The surface covered by this 67-residue minibinder combined glutamate-rich strands with loops bearing proline, glycine and aromatic residues. It belonged to the nitrite reductase (NADH) small subunit/3-phenylpropionate/trans-cinnamate dioxygenase ferredoxin subunit from Methylacidiphilaceae.

Target sequence: MAKFKCPFKASEIPEGGAKCIELEGKKIAIFCYKGAYYALDDTCPHEGGPLSEGFLEEGEVECPWHGARFSLKTGEVLCGPATKGVTAYHCQKIGEDLEVEI

Starting binder: FDKKRYERAKRTVLRMHAYAKRKFGINDVSRSNIEIKTREFLKDQFYLDEKDIKLMIKELHEEIKNQ

Modelled complex:
Amino acid sequence: MAKFKCPFKASEIPEGGAKCIELEGKKIAIFCYKGAYYALDDTCPHEGGPLSEGFLEEGEVECPWHGARFSLKTGEVLCGPATKGVTAYHCQKIGEDLEVEI
Amino acid sequence: FDKKRYERAKRTVLRMHAYAKRKFGINDVSRSNIEIKTREFLKDQFYLDEKDIKLMIKELHEEIKNQ
Repeated sequence: MAKFKCPFKASEIPEGGAKCIELEGKKIAIFCYKGAYYALDDTCPHEGGPLSEGFLEEGEVECPWHGARFSLKTGEVLCGPATKGVTAYHCQKIGEDLEVEI
Repeated sequence: FDKKRYERAKRTVLRMHAYAKRKFGINDVSRSNIEIKTREFLKDQFYLDEKDIKLMIKELHEEIKNQ
């Protein structure tokens, strides 16, 4: 596993918000939810909707295209129409920076 | 009648509408084409019956008109 520093500071993601980055050819969504940071694949496995533009509620992200929900902690699919989860990456705040392990 | 599922379905549709409006400038929920797709979505993804779907469509139109 390799560690990557995000090209933006943790403060640039407001509570309940997200940013999408590309690392190692993967689109990764970085979320801030209740003061913690989470990283998931950005591409919803249903039809490709961008999870970084989704809605955060109850520890889950809801895809904005069709409402599939995924656990922020595990990437597990929790509500259709998606039938598969996404990869969750370890993400941590270090000072003002964010680090993602791929 | 599952009130939690009904309210979740309504929240999801409102969020999808707001996203489409913000992202693509689409304000289509009040048109028949959007209404047809919303009915199918509510039936297929949230398993609402026709009575509840009709009620929700009316509620969605009112809430979106007030945005």

All structures, and the effect of every mutation, were inferred by computation rather than measured. Each round mutated the template, meaning the best binder so far. The first template, the starting design, could not be placed reliably on the target.

Round 1 assessed R8→F/R11→H in the binder's first helix, and the predicted verdict was detrimental. Aromatic rings replaced two arginines, reducing the positive charge available to an acidic surface. Neither design had a dependable pose, however, so no particular contact could be blamed.

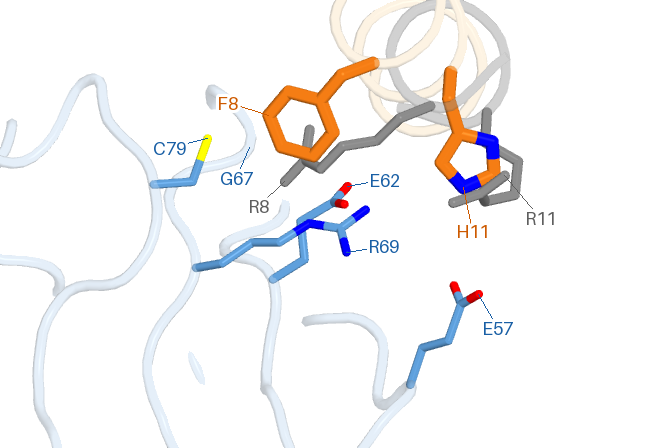
R8→F/R11→H near target E57, E62 and R69, with old side chains in gray, new ones in orange and target residues in blue. Dashes in these pictures mark polar contacts in a single prediction; a bond that most other predictions lack is treated as absent in the text.

For Y19→L in round 2, the binding outlook was likely negative. Leucine kept this first-helix position hydrophobic but gave up the ring and hydroxyl of tyrosine. The binder's placement remained uncertain, and Y19 stayed.

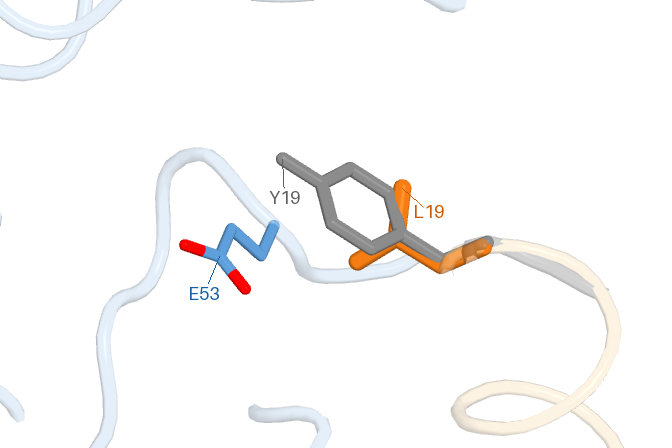
Y19→L beside target E53, with the old binder laid onto the new pose.

With R8→K/R15→K in round 3, affinity was expected to decrease. Both swaps preserved charge, hinting that arginine's reach or its broad hydrogen-bonding group mattered at one or both sites, though there was no reliable pose to confirm it.

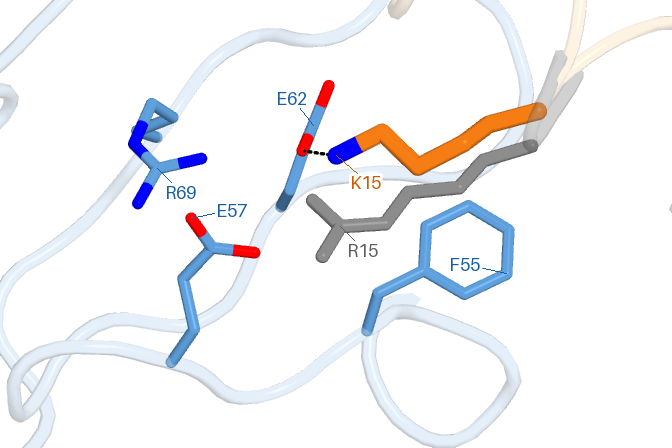
R15→K with target F55, E57, E62 and R69.

Once R11→K/R15→K was in the sequence in round 4, predicted affinity was lower. The binding geometry was again unresolved. R15→K was common to this round and the previous one, but it was never tried alone and could not be singled out.

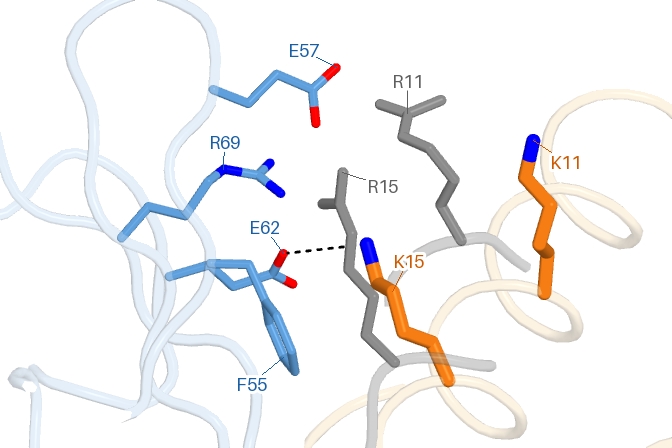
R11→K/R15→K with target F55, E57, E62 and R69.

In round 5, the computed effect of R8→F/Y19→Q on binding was negative. The first helix traded a charge for a ring at one end and a ring for an amide at the other. No trustworthy contacts explained the result, and the starting design remained the template.

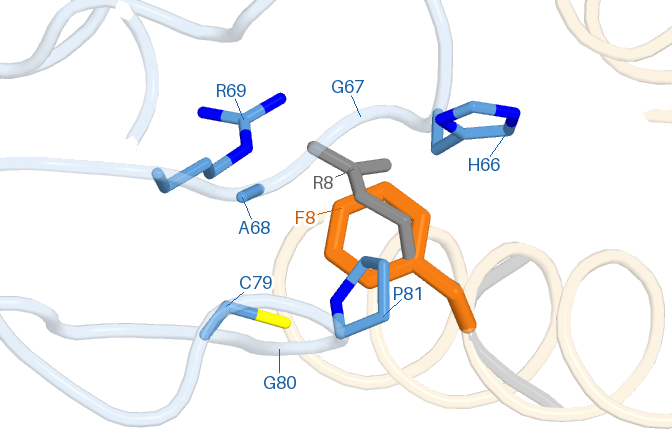
R8→F near target H66, R69 and C79, with the old binder laid onto the new pose.

Round 6 introduced A9→N/Q45→V, which left the design a stronger predicted binder, now with a defined pose. On the first helix, N9 formed a hydrogen bond to target R69, something alanine's methyl group could not do. On the second, V45 only grazed target C79 and G80. The hydrogen bond was a plausible source of the gain, but the mutations arrived together, and both entered the template.

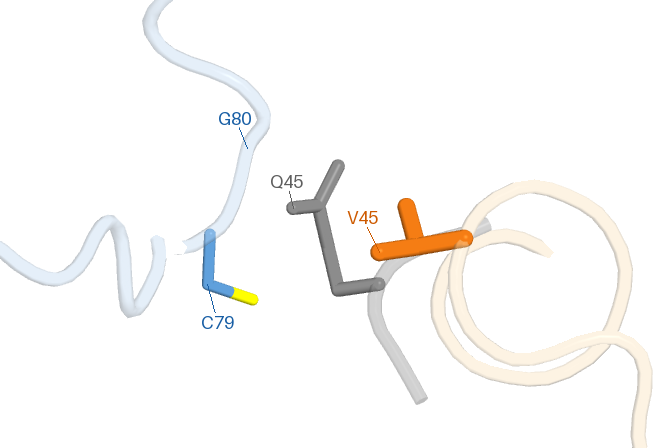
Q45→V beside target C79 and G80, with the old binder laid onto the new pose.

Round 7 assessed N9→L alone, and the prediction was unfavorable. Leucine, similar in size but nonpolar, lost the hydrogen bond to target R69 and found no lasting contact in its place. Binder T12 also lost its bond to that arginine, and binder R8 stopped resting against target E57 and E58. This suggested that N9, which was kept, helped seat the surrounding helix.

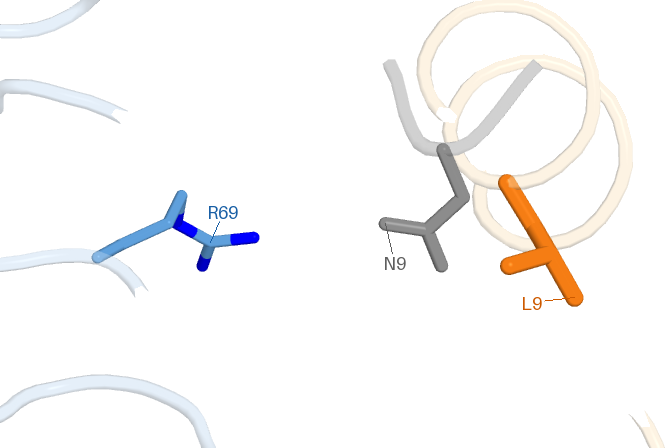
N9→L beside target R69.

For K37→R/V45→Q in round 8, the predicted binding outlook was strongly positive. Binder K37 had brushed target H66, whereas R37 made no consistent contact. The restored Q45 lightly touched target R69 and C79, where valine had grazed C79 and G80. Binder R15 lost a salt bridge to target E62, and binder F46 came away from target C79. These contacts did not explain so large a gain. The variant became the template, differing from the start only by A9→N/K37→R.

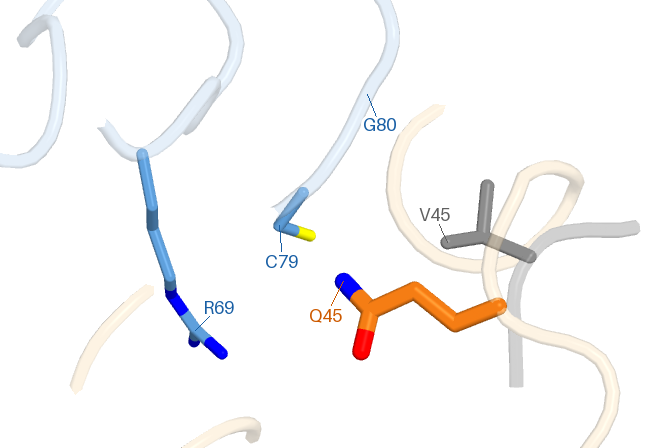
V45→Q with target R69, C79 and G80.

With R11→K/M16→N in round 9, affinity was expected to fall sharply. K11 kept the salt bridge to target E57. M16 had lain against target F55 and H66, while N16 instead hydrogen-bonded to the backbone of target P64 and W65. Binder R8 lost its backbone bond to target E57 and its packing there and on E58. New polar contacts elsewhere, including binder K43 with target E47, did not compensate. Uncovering the aromatic patch was a plausible cost, although M16→N was not isolated.

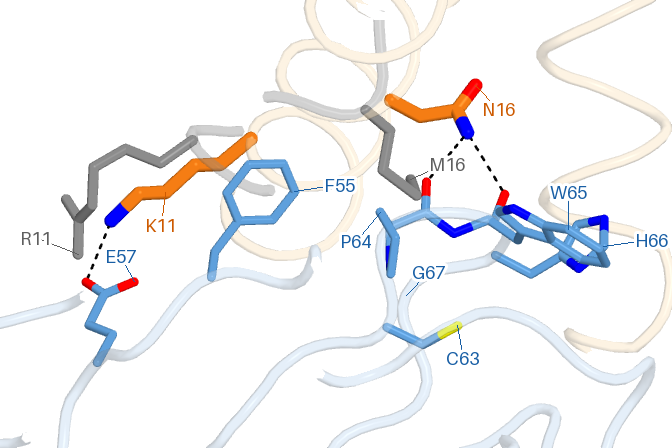
R11→K/M16→N with target F55, E57, P64, W65 and H66.

Once T12→Y was in place in round 10, modelled affinity was far lower. The small threonine had nestled against target E62 and hydrogen-bonded to both E62 and R69. With tyrosine the binder no longer had a settled pose, probably because the ring was too bulky for such a close approach.

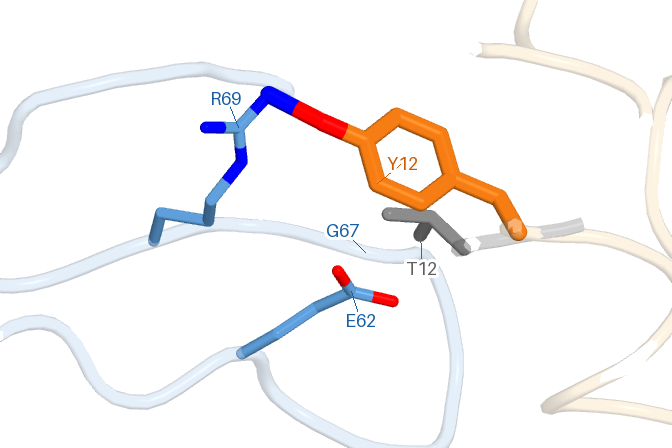
T12→Y with target E62, G67 and R69.

In round 11, the predicted effect of R15→I was strongly negative. Arginine had done double duty, lying against target F55 while forming a salt bridge with target E57. The isoleucine variant could not be positioned with confidence, suggesting that a short, branched hydrophobe was no substitute for a long chain with a charged tip.

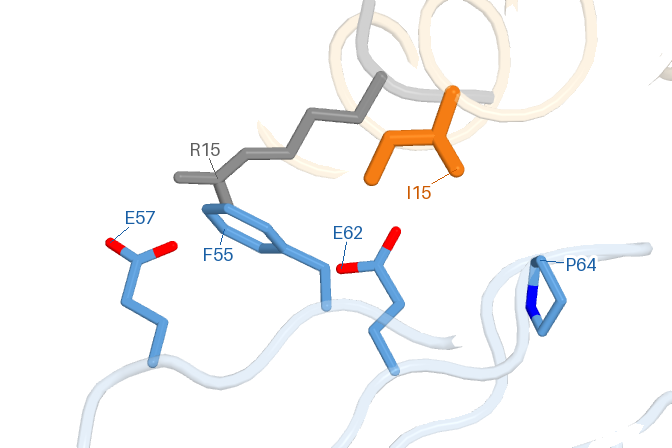
R15→I with target F55, E57, E62 and P64.

Round 12 brought F41→G/D44→I, which left a much weaker binder in the prediction. Glycine gave up the contact between the F41 ring and target G67, and position 44 moved from target G80 to W65. Binder L42 and Y47 gained packing on target W65 and P81 respectively, while binder R8 and T12 lost hydrogen bonds. The second helix seemed to have shifted, and glycine may also have destabilized it.

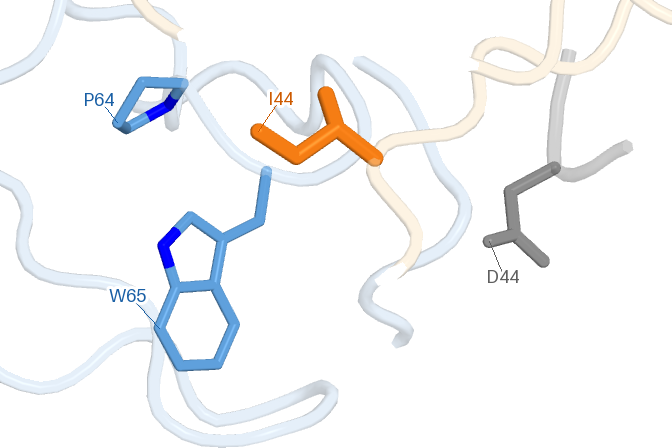
D44→I near target P64 and W65, with the old binder laid onto the new pose.

Round 13 assessed R8→L/R15→Q, and the computed verdict was severely detrimental. Despite lying near the like charge of target R69, binder R8 had formed salt bridges with target E58, E60 and E62 and a hydrogen bond to the backbone of E57. Binder R15 had engaged target F55 and E57. With both arginines replaced by neutral residues no reliable pose remained, consistent with charge pairing anchoring this helix.

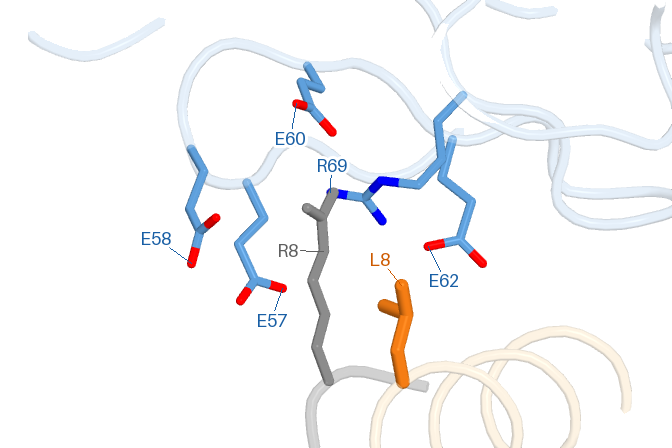
R8→L with target E57, E58, E60, E62 and R69.

For D44→L/Q45→M in round 14, the modelled binding outlook was very poor. L44 leaned on target P81 where aspartate had met G80, and M45 turned a glancing contact with target C79 into closer packing. Binder R15 gained a salt bridge to target E62, but binder R8 lost its own, along with its hold on target E57. Hydrophobic contact with the loop apparently came at the first helix's expense.

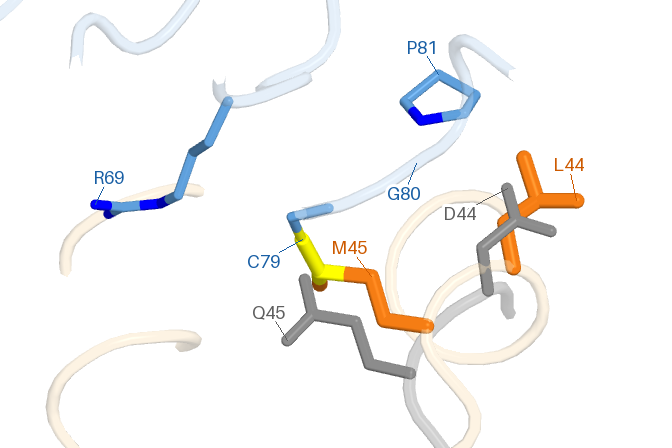
D44→L/Q45→M with target R69, C79, G80 and P81.

With E40→K in round 15, affinity was expected to increase. Neither side chain at this second-helix position touched the target consistently. Elsewhere, binder Q45 gained a hydrogen bond to the backbone of target G80, and binder T12 lost its bond to target R69. The benefit was presumably indirect, perhaps because reversing the charge improved long-range attraction to an acidic partner. K40 joined the template.

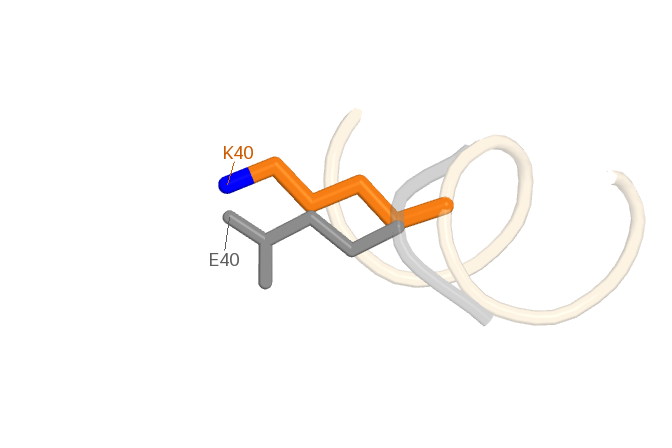
E40→K, with no target residue close enough to be drawn.

Once K4→Y/D44→E was introduced in round 16, predicted affinity was lower. K4 had scarcely reached target E58, whereas Y4 packed against it and formed a hydrogen bond. E44 kept aspartate's contacts with target G80 and P81, and binder T12 regained its bond to target R69. The contacts did not account for the decline, though the lost positive charge may have contributed.

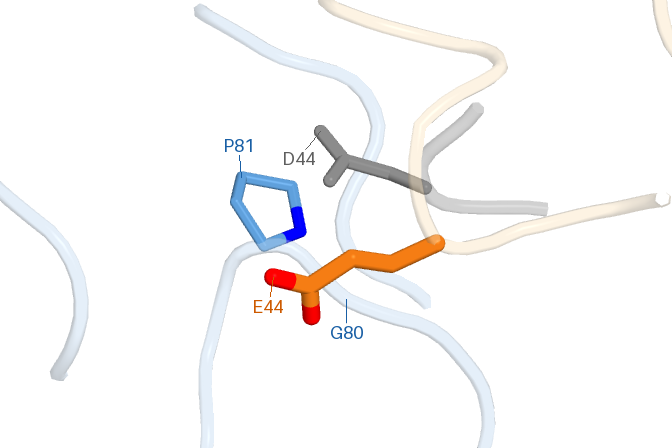
D44→E beside target G80 and P81.

In round 17, the computed effect of Y19→H was negative. Tyrosine had hydrogen-bonded to target E53 and packed against E53, P64 and W65. Histidine preserved the hydrogen bond but packed only on P64. The larger ring therefore seemed to matter for the surface it covered, beyond its polar tip.

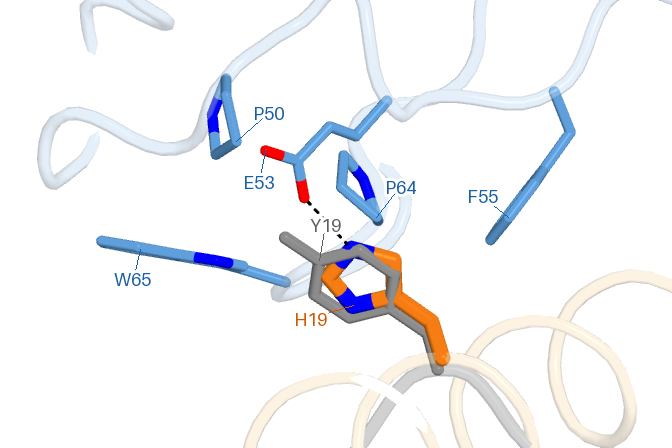
Y19→H with target P50, E53, F55, P64 and W65.

Round 18 tried F41→W/Q45→M, which left a far weaker predicted binder. The larger ring at position 41 sat on target H66 instead of G67. M45 met target P81, giving up glutamine's packing on C79 and its backbone bond to G80. Binder R8, M16 and D44 lost packing on target E58, F55 and G80 respectively. Extra bulk, the missing amide or both may have disturbed the fit.

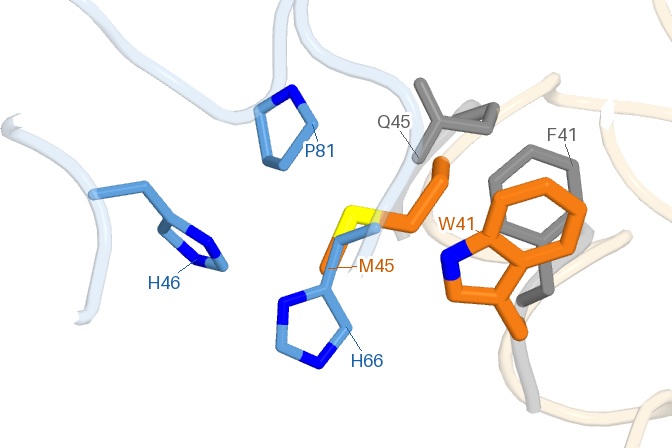
F41→W/Q45→M near target H46, H66 and P81, with the old binder laid onto the new pose.

Round 19 assessed R11→K/I64→L, and the predicted verdict was detrimental. K11 maintained the salt bridge to target E57, and position 64, in the third helix, had no stable target contact either way. Binder R15 and K40 gained salt bridges to target E62 and E47 respectively, but binder M16 left target F55 and binder D44 left target G80 and P81. The lost packing may have outweighed the new charge pairs, and neither mutation was kept.

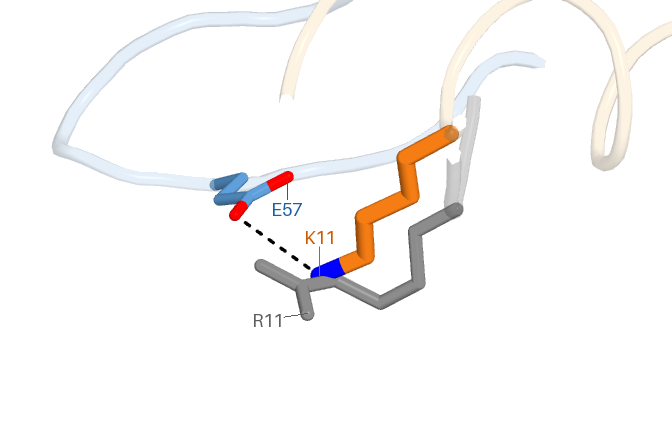
R11→K beside target E57.

The best design overall was the template from round 15, carrying A9→N/K37→R/E40→K. It had a confidently modelled interface and was predicted to bind far better than the start.

Final binder: FDKKRYERNKRTVLRMHAYAKRKFGINDVSRSNIEIRTRKFLKDQFYLDEKDIKLMIKELHEEIKNQ

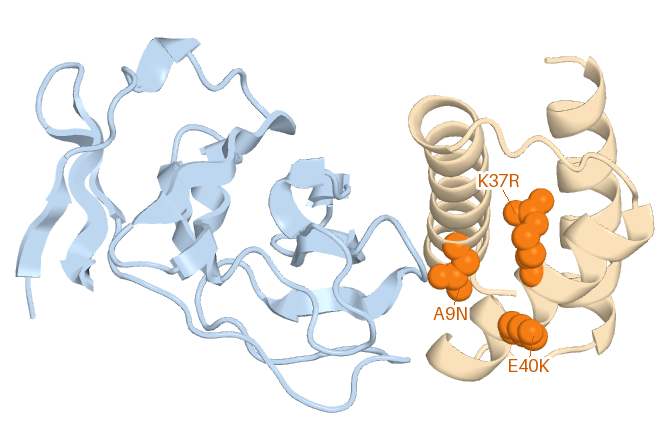
The final complex, with the target in pale blue, the binder in pale orange and the side chains of A9→N/K37→R/E40→K as orange spheres.

The predictions favored a positively charged first helix laid across the target's acidic strands. Binder R8 reached target E58, E60 and E62, binder R11 and R15 paired with target E57, and binder K23 paired with target E53. Among these, compact polar residues fitted best, with N9 facing target R69 and T12 facing target E62. The patch formed by target F55, P64, W65 and H66 suited a flexible hydrophobe at binder position 16 and a large, hydrogen-bonding ring at 19. On the second helix, the favored set was F41 against target G67, with D44 and Q45 along the target's C79–P81 loop and basic residues at 37 and 40, outside steady contact.

The predictions disfavored variants that replaced the interface arginines, even with lysine, as well as leucine at binder position 9, bulk at 12, smaller residues at 19, and hydrophobic remodelling of positions 41, 44 and 45. Much of that evidence came from paired mutations, so it applied most firmly to the combinations tried. New contacts were generally not favored when they came at the cost of those made by binder R8 or M16.